# Reading a Binding Site: A Minibinder Against a ZrgA Family Zinc Uptake Protein

The site considered here poses a mixed chemical problem. Its strands offer a greasy patch, but acidic and basic side chains lie close around it. A binder must bury hydrophobic surface in the middle while placing the right charges at the edges. The target is a ZrgA family zinc uptake protein from Spongiibacter, and the binder is a minibinder of 76 residues. Every structure and every verdict on binding below was computed, not measured.

Target sequence: MLKTSGLIGLLTLALATHADEPALPRAHVHGQATLTVAVEGKALEIHLDSAAMNLLGFEHRANSQAEKRRLTALRKELGDVQQRLQLQGGQCRLREQWTNIDERFEPGSDEHRDGAHRDIEARYRFHCERPSTLRGLRTDLLSKYPALNLLSVQWLVGGRQGALTLDNSRDNVSFR

Starting binder sequence: MTLAEVFYLTVKYTGNENAPGAKFLKDGTLKYKFKDGTESIYKIKDNKLYVKSPKGDEKFENLEDWEKALRKSLAQ

In the starting model, binder helix 1 supplied most of the contacts. Phe7 packed on target Thr36, Gln154 and Leu156, and Val11 on Thr36 and Gln154. Tyr8 packed on target His47 and hydrogen-bonded to Asp49. At the edges, binder Glu5 formed a salt bridge with target Arg125, and Lys12 formed one with Glu121. Phe24, on strand 1, added packing on target Ala38 and Leu156.

## 1. Ala4Gly and Glu17Lys

The first candidate changed Ala4 in helix 1 to glycine and Glu17 in the following loop to lysine. On the matter of Ala4Gly with Glu17Lys, predicted binding improved, and both changes were carried forward. Ala4 had packed on target Glu45; Gly4 made only light contact there. Lys17 found no lasting partner, but Phe7 gained packing on target Trp155 and Lys12 a salt bridge with Asp49. Replacing a negative charge with a positive one may suit this acid-rich face, though the two changes were not separated.

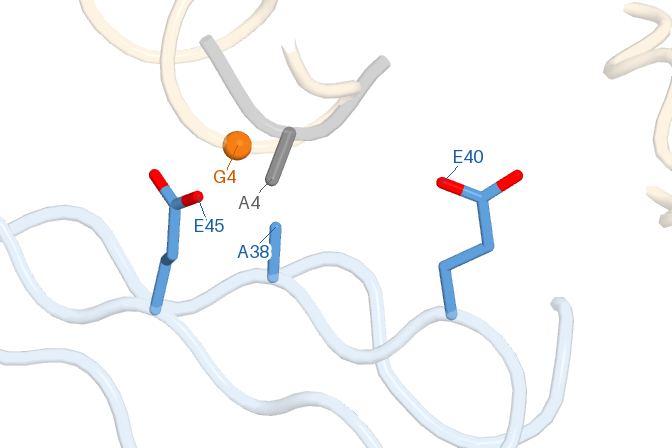
Ala4Gly beside target Ala38, Glu40 and Glu45, with the old side chain gray, the new one orange and the target's residues blue. Dashes in these pictures mark polar contacts in a single prediction; the discussion ignores those that don't recur across predictions.

## 2. Thr38Ile and Ser73Trp

This candidate carried Thr38Ile on strand 3 and Ser73Trp on helix 2. The predicted interaction between the target and the Thr38Ile, Ser73Trp variant suffered, so the current lead stayed. Position 38 touched nothing on the target before or after. Trp73 packed on target Leu11, Thr12 and Leu15, where Ser73 had made only slight contact. Meanwhile Glu5 lost its salt bridge with Arg123, and Phe7 its packing on Trp155. New packing at the margin perhaps did not repay those losses.

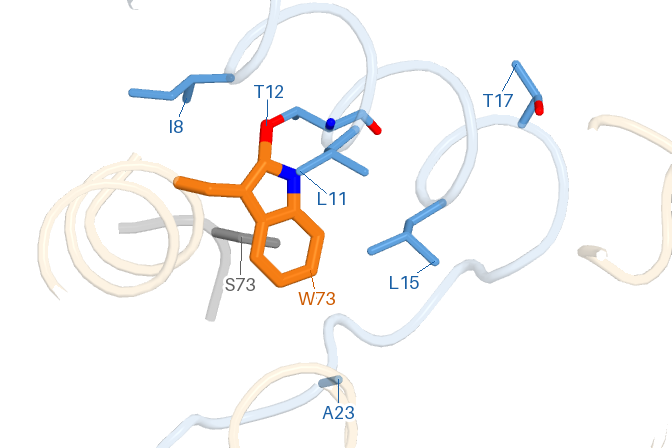
Ser73Trp among target residues Ile8, Leu11, Thr12, Leu15, Thr17 and Ala23.

## 3. Thr2Ile and Ser40Ala

Next came Thr2Ile, in the loop before helix 1, and Ser40Ala, on strand 3. Together, Thr2Ile and Ser40Ala appeared to impair predicted binding to the target, and neither was kept. Thr2 had hydrogen-bonded to target Glu45; Ile2 could only pack against it. Position 40 had no steady contact in either model. A likely reason is that a greasy side chain is a poor partner for a charged glutamate.

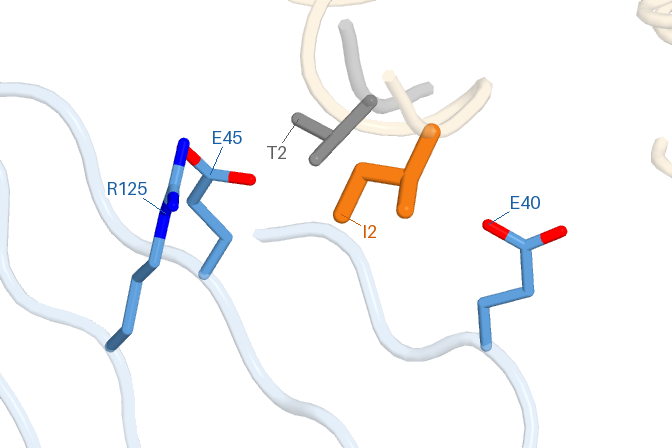
Thr2Ile near target Glu40, Glu45 and Arg125.

## 4. Thr14Met and Leu74Tyr

Here Thr14, late in helix 1, became methionine, and Leu74, in helix 2, became tyrosine. Following Thr14Met and Leu74Tyr, the binder was predicted to bind the target far less tightly than the current lead, which was retained. Met14 lost a light contact with target Ala23, and Tyr74 only grazed Leu15 and Ala23. Phe7 also lost Trp155, and Gly15 its backbone hydrogen bond to Gln154. These modest differences do not fully explain so large a drop.

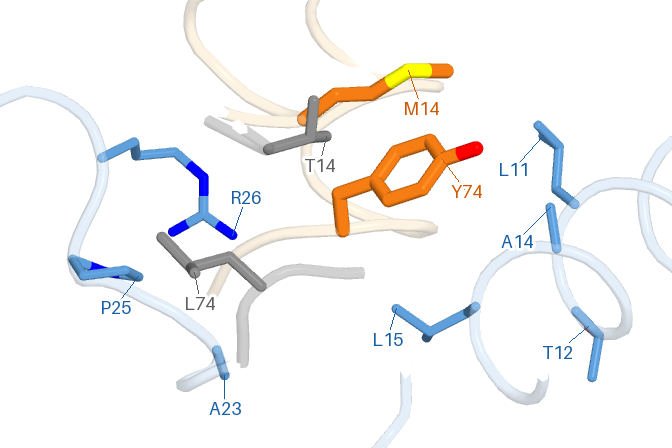
Leu74Tyr and Thr14Met near target Leu11, Thr12, Ala14, Leu15, Ala23, Pro25 and Arg26.

## 5. Gly15Ala and Lys72Asn

The changes were Gly15Ala, in the loop after helix 1, and Lys72Asn, in helix 2. Once Gly15Ala and Lys72Asn were in the sequence, predicted affinity was lower, and the current lead stood. Gly15 had made a backbone hydrogen bond to target Gln154; Ala15 instead packed on Arg26. Position 72 met nothing on the target in either model. Even one added methyl group may have been enough to disturb this close approach.

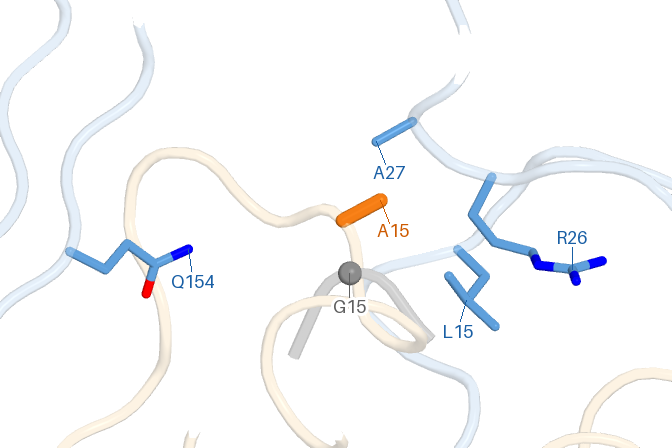
Gly15Ala near target Leu15, Arg26, Ala27 and Gln154.

## 6. Leu70Phe and Ala75Leu

Both changes lay in helix 2: Leu70Phe and Ala75Leu. For predicted binding to the target, Leu70Phe with Ala75Leu was beneficial, and the pair joined the current lead. Phe70 made no steady contact with the target, as Leu70 had not. Leu75, however, packed on target Ala23 and Pro25, which Ala75 had not reached, and Phe24 regained packing on Ala38. The larger hydrophobic side chain at 75 offers a plausible reason, although Phe70 was never tested alone.

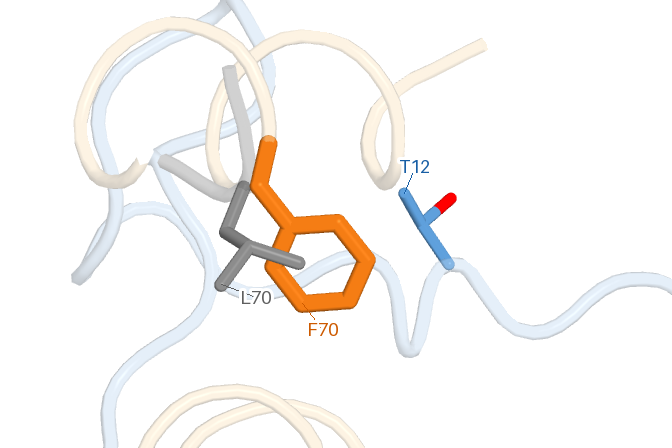
Leu70Phe with target Thr12.

## 7. Phe7His and Arg71Lys

This candidate put histidine at position 7 in helix 1 and lysine at position 71 in helix 2. On the matter of Phe7His with Arg71Lys, predicted binding suffered badly, and the current lead was unchanged. Phe7 had packed on target Thr36, Gln154, Trp155 and Leu156; His7 kept only Leu156. Lys71 gained packing on Leu24, but Val11 lost Thr36. A more polar ring probably suits this greasy patch less well.

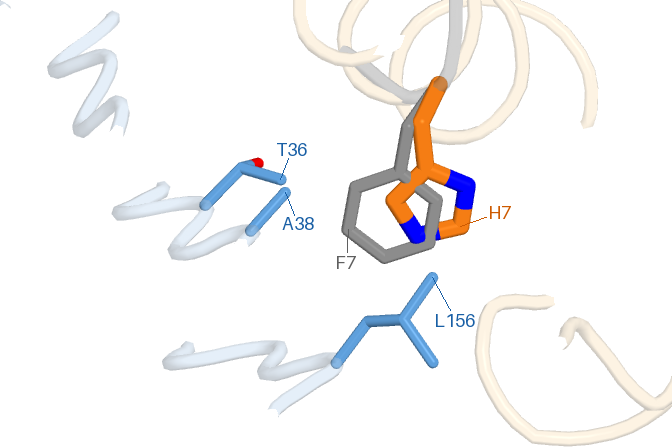
Phe7His near target Thr36, Ala38 and Leu156, with the old binder laid onto the new pose.

## 8. Phe7Val and Lys23Tyr

Position 7 was changed again, to valine, along with Lys23Tyr on strand 1. The predicted interaction between the target and the Phe7Val, Lys23Tyr variant suffered greatly, leaving the current lead in place. Val7 stayed hydrophobic but packed only on target Leu156. Tyr23 packed on Gln161, which Lys23 had not done. Valine is probably too small to cover what phenylalanine had covered.

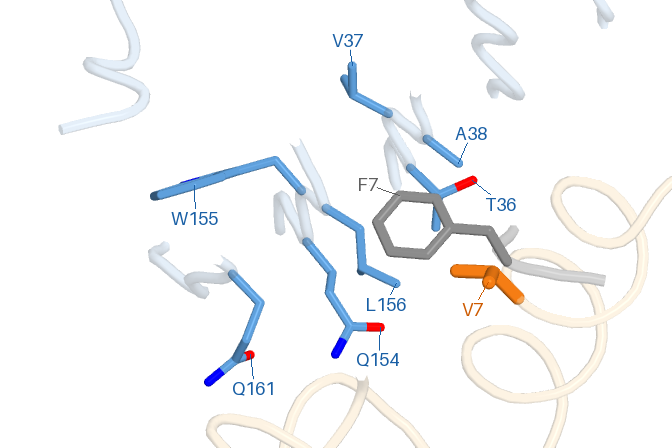
Phe7Val among target Thr36, Val37, Ala38, Gln154, Trp155, Leu156 and Gln161.

## 9. Phe7Thr and Pro20His

This pair was Phe7Thr, in helix 1, and Pro20His, in the loop that follows. Phe7Thr and Pro20His appeared to impair predicted binding to the target severely, and the current lead held. Thr7 made only a glancing contact with target Leu156. His20 also lost the backbone hydrogen bond that Pro20 had made to Gln161. Threonine is both smaller and more polar than phenylalanine, which may account for much of the loss.

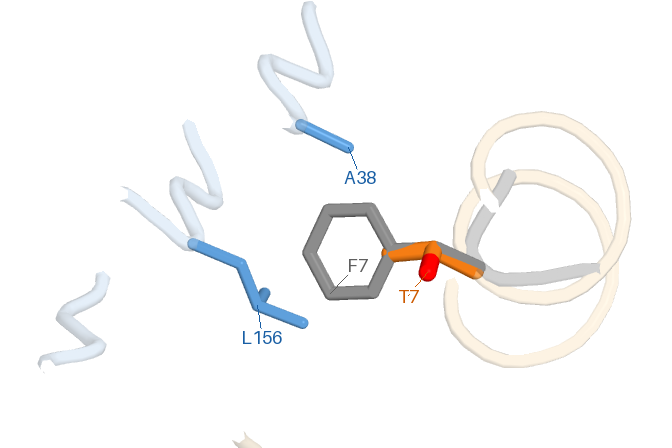
Phe7Thr near target Ala38 and Leu156, with the old binder laid onto the new pose.

## 10. Tyr8Arg and Leu75Lys

Tyr8, in helix 1, became arginine, and Leu75, in helix 2, became lysine. Following Tyr8Arg and Leu75Lys, the binder was predicted to bind the target less tightly than the current lead, which remained. Arg8 formed salt bridges with target Asp49 and Glu121 but no longer packed on Thr36 or Asp49. Lys75 lost the packing on Ala23 and Pro25. The new charge pairs perhaps did not make up for the hydrophobic and aromatic packing given up at the two positions.

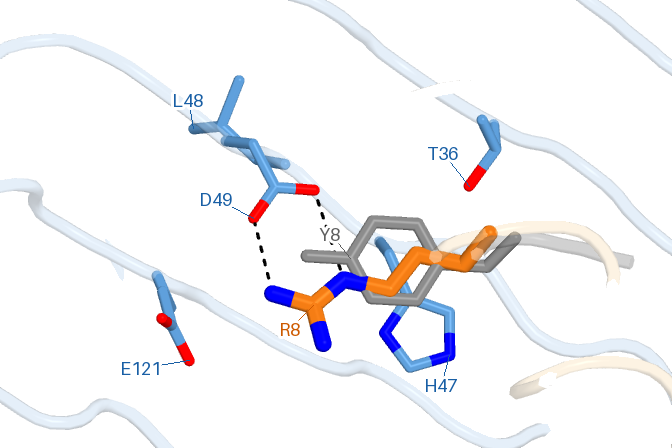
Tyr8Arg near target Thr36, His47, Leu48, Asp49 and Glu121.

## 11. Lys12Gln and Ala22Glu

The next candidate combined Lys12Gln, in helix 1, with Ala22Glu, in the loop before strand 1. Once Lys12Gln and Ala22Glu were in the sequence, predicted affinity was essentially unchanged, and the current lead was not replaced. Gln12 still packed on target Asp49, but without a charge it lost the salt bridges to Asp49 and Glu121. Elsewhere, Tyr8 and Tyr13 gained hydrogen bonds to Arg26, and Lys23 one to Gln154. Those gains may have offset the losses.

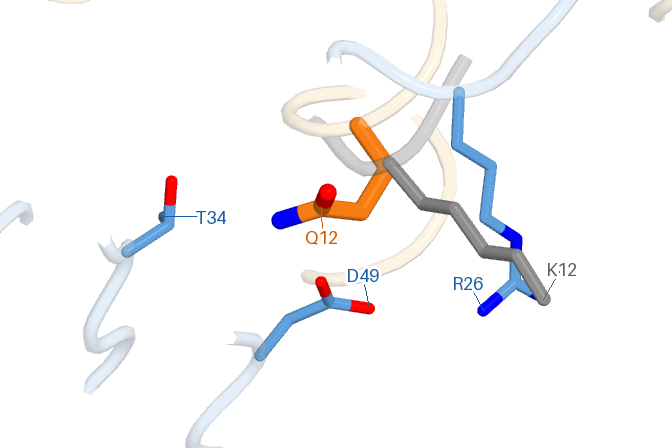
Lys12Gln near target Arg26, Thr34 and Asp49, with the old binder laid onto the new pose.

## 12. Lys17Glu and Leu75Ala

This candidate returned two positions to their starting residues, with Lys17Glu in the loop and Leu75Ala in helix 2. For predicted binding to the target, Lys17Glu with Leu75Ala was detrimental, and the current lead kept both residues. Position 17 had no steady contact in either model. Ala75 packed on target Pro22, in place of Leu75's contacts with Ala23 and Pro25. The shorter side chain, the restored negative charge, or both may be responsible.

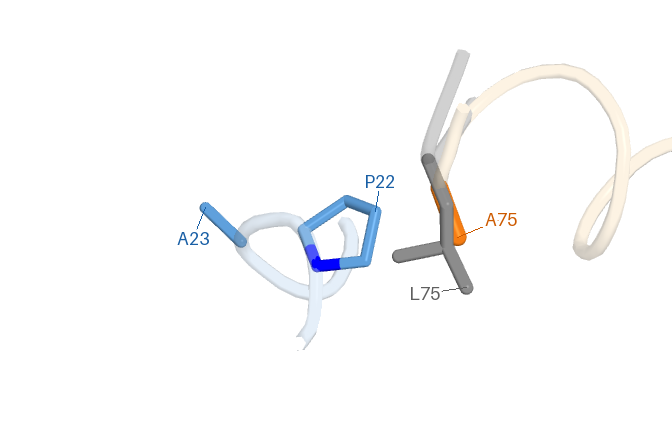
Leu75Ala near target Pro22 and Ala23, with the old binder laid onto the new pose.

## 13. Phe7Glu and Tyr8Ser

Two neighbors in helix 1 changed together: Phe7Glu and Tyr8Ser. On the matter of Phe7Glu with Tyr8Ser, predicted binding suffered badly, and the current lead survived. The modelling could not settle on a placement for this binder, so there are no new contacts to compare. The candidate gave up two aromatic rings at once and set a negative charge against the greasy patch, which is reason enough to expect trouble.

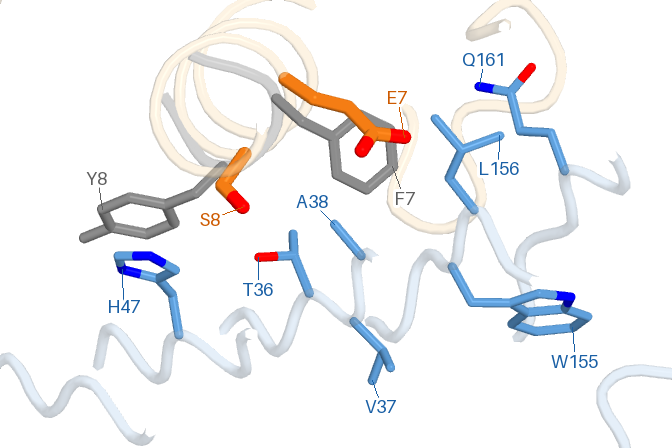
Phe7Glu and Tyr8Ser near target Thr36, Val37, Ala38, His47, Trp155, Leu156 and Gln161, with the variant laid onto the earlier design's pose.

## 14. Phe7Tyr and Leu74Val

Phe7 now became tyrosine, and Leu74, in helix 2, became valine. The predicted interaction between the target and the Phe7Tyr, Leu74Val variant suffered greatly, and the current lead stayed. Tyr7 packed on target Ala38 and Leu156 but lost Thr36, Gln154 and Trp155. Position 74 had no steady contact before or after. Tyrosine keeps the ring but adds a polar hydroxyl, which may fit poorly here.

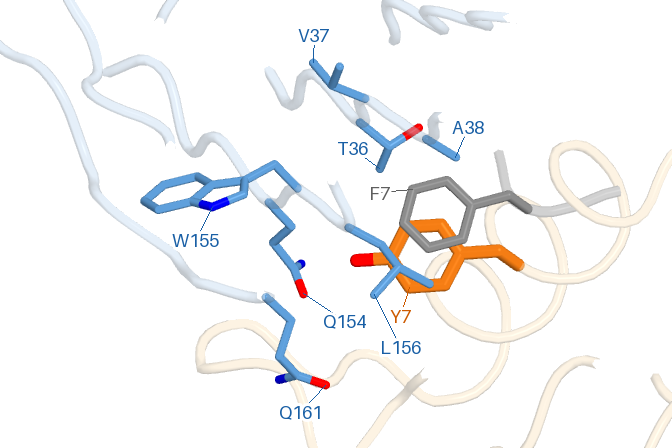
Phe7Tyr among target Thr36, Val37, Ala38, Gln154, Trp155, Leu156 and Gln161.

## 15. Ala22Thr and Thr38Ser

The changes were Ala22Thr, in the loop before strand 1, and Thr38Ser, on strand 3. Ala22Thr and Thr38Ser appeared to improve predicted binding to the target, and both entered the current lead. Ala22's backbone hydrogen bond to target Gln161 disappeared, but Thr22 packed on Leu156. Lys17 gained a hydrogen bond to Gln32, and Tyr8 one to Glu121. Ser38 touched nothing on the target. Threonine's extra bulk may have helped at position 22.

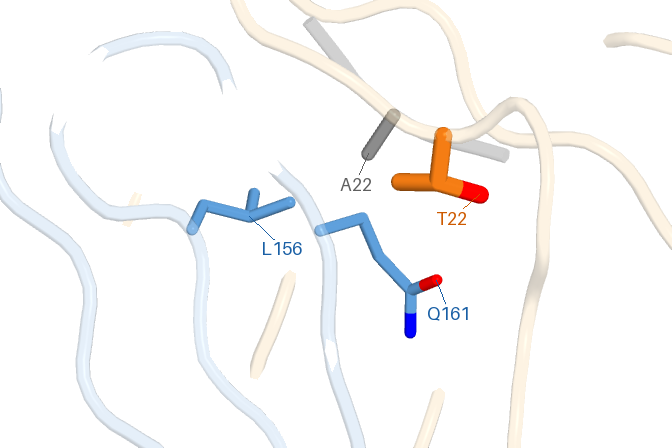
Ala22Thr near target Leu156 and Gln161.

## 16. Phe7Leu and Leu30Phe

This candidate paired Phe7Leu, in helix 1, with Leu30Phe, on strand 2. Following Phe7Leu and Leu30Phe, the binder was predicted to bind the target less tightly than the current lead, which was kept. Leu7 still packed on target Thr36 and Leu156 but lost Gln154. Phe30 packed on Leu156, which Leu30 had only brushed. An aromatic ring at position 30 apparently did not replace the one removed from position 7.

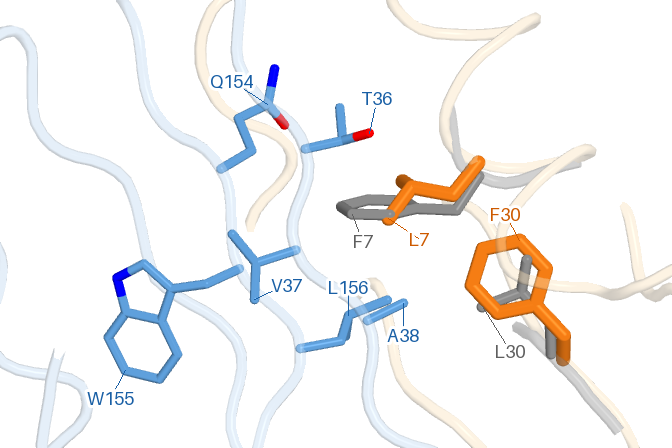
Phe7Leu and Leu30Phe among target Thr36, Val37, Ala38, Gln154, Trp155 and Leu156.

## The final design

The best design overall was the lead reached with Ala22Thr and Thr38Ser, which also carried Ala4Gly, Glu17Lys, Leu70Phe and Ala75Leu. It was predicted to bind far better than the starting binder.

Final binder sequence: MTLGEVFYLTVKYTGNKNAPGTKFLKDGTLKYKFKDGSESIYKIKDNKLYVKSPKGDEKFENLEDWEKAFRKSLLQ

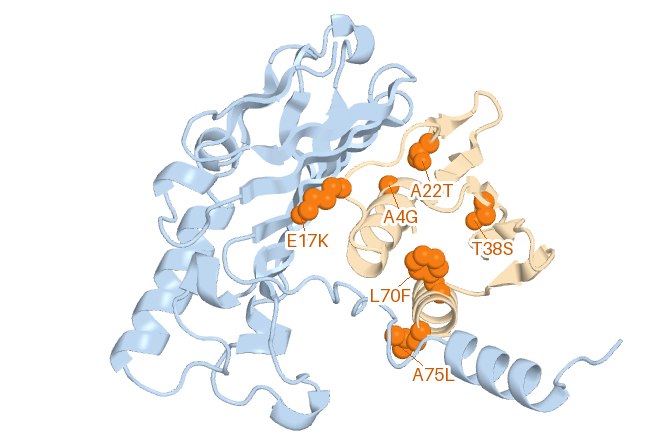
The whole final complex, with the target pale blue, the binder pale orange and the side chains that differ from the start shown as orange spheres.

## What this target wants from a binder

The predictions favor a phenylalanine at position 7, set against target Thr36, Gln154 and Leu156. Histidine, valine, threonine, glutamate, tyrosine and leucine all fared worse there. Each came with a second change, but the pattern is consistent, and leucine's loss was smaller than the others'. Polar, charged or undersized side chains are best avoided at this position.

Next to it, tyrosine is favored at position 8, where it packs on His47 and Asp49 and hydrogen-bonds to Glu121. Arginine and serine did worse, though always alongside another change.

At the edges, charge should be matched. Glu5 faces Arg123 and Arg125, although it was never varied. Lys12 faces Asp49 and Glu121, yet glutamine cost nothing overall when paired with Ala22Glu, so lysine there looks useful rather than essential. Lysine also looks preferable to glutamate at position 17, with the same caution about paired changes.

Small details count too. Threonine at position 2 can hydrogen-bond to Glu45, where isoleucine cannot. Glycine at position 15 seems better than alanine. Threonine at position 22 and leucine at position 75 add modest hydrophobic contact, and both arrived in improved pairs. Extra aromatic bulk at positions 73 and 74 brought no predicted benefit, so new contacts at the margin are a poor trade for the central packing.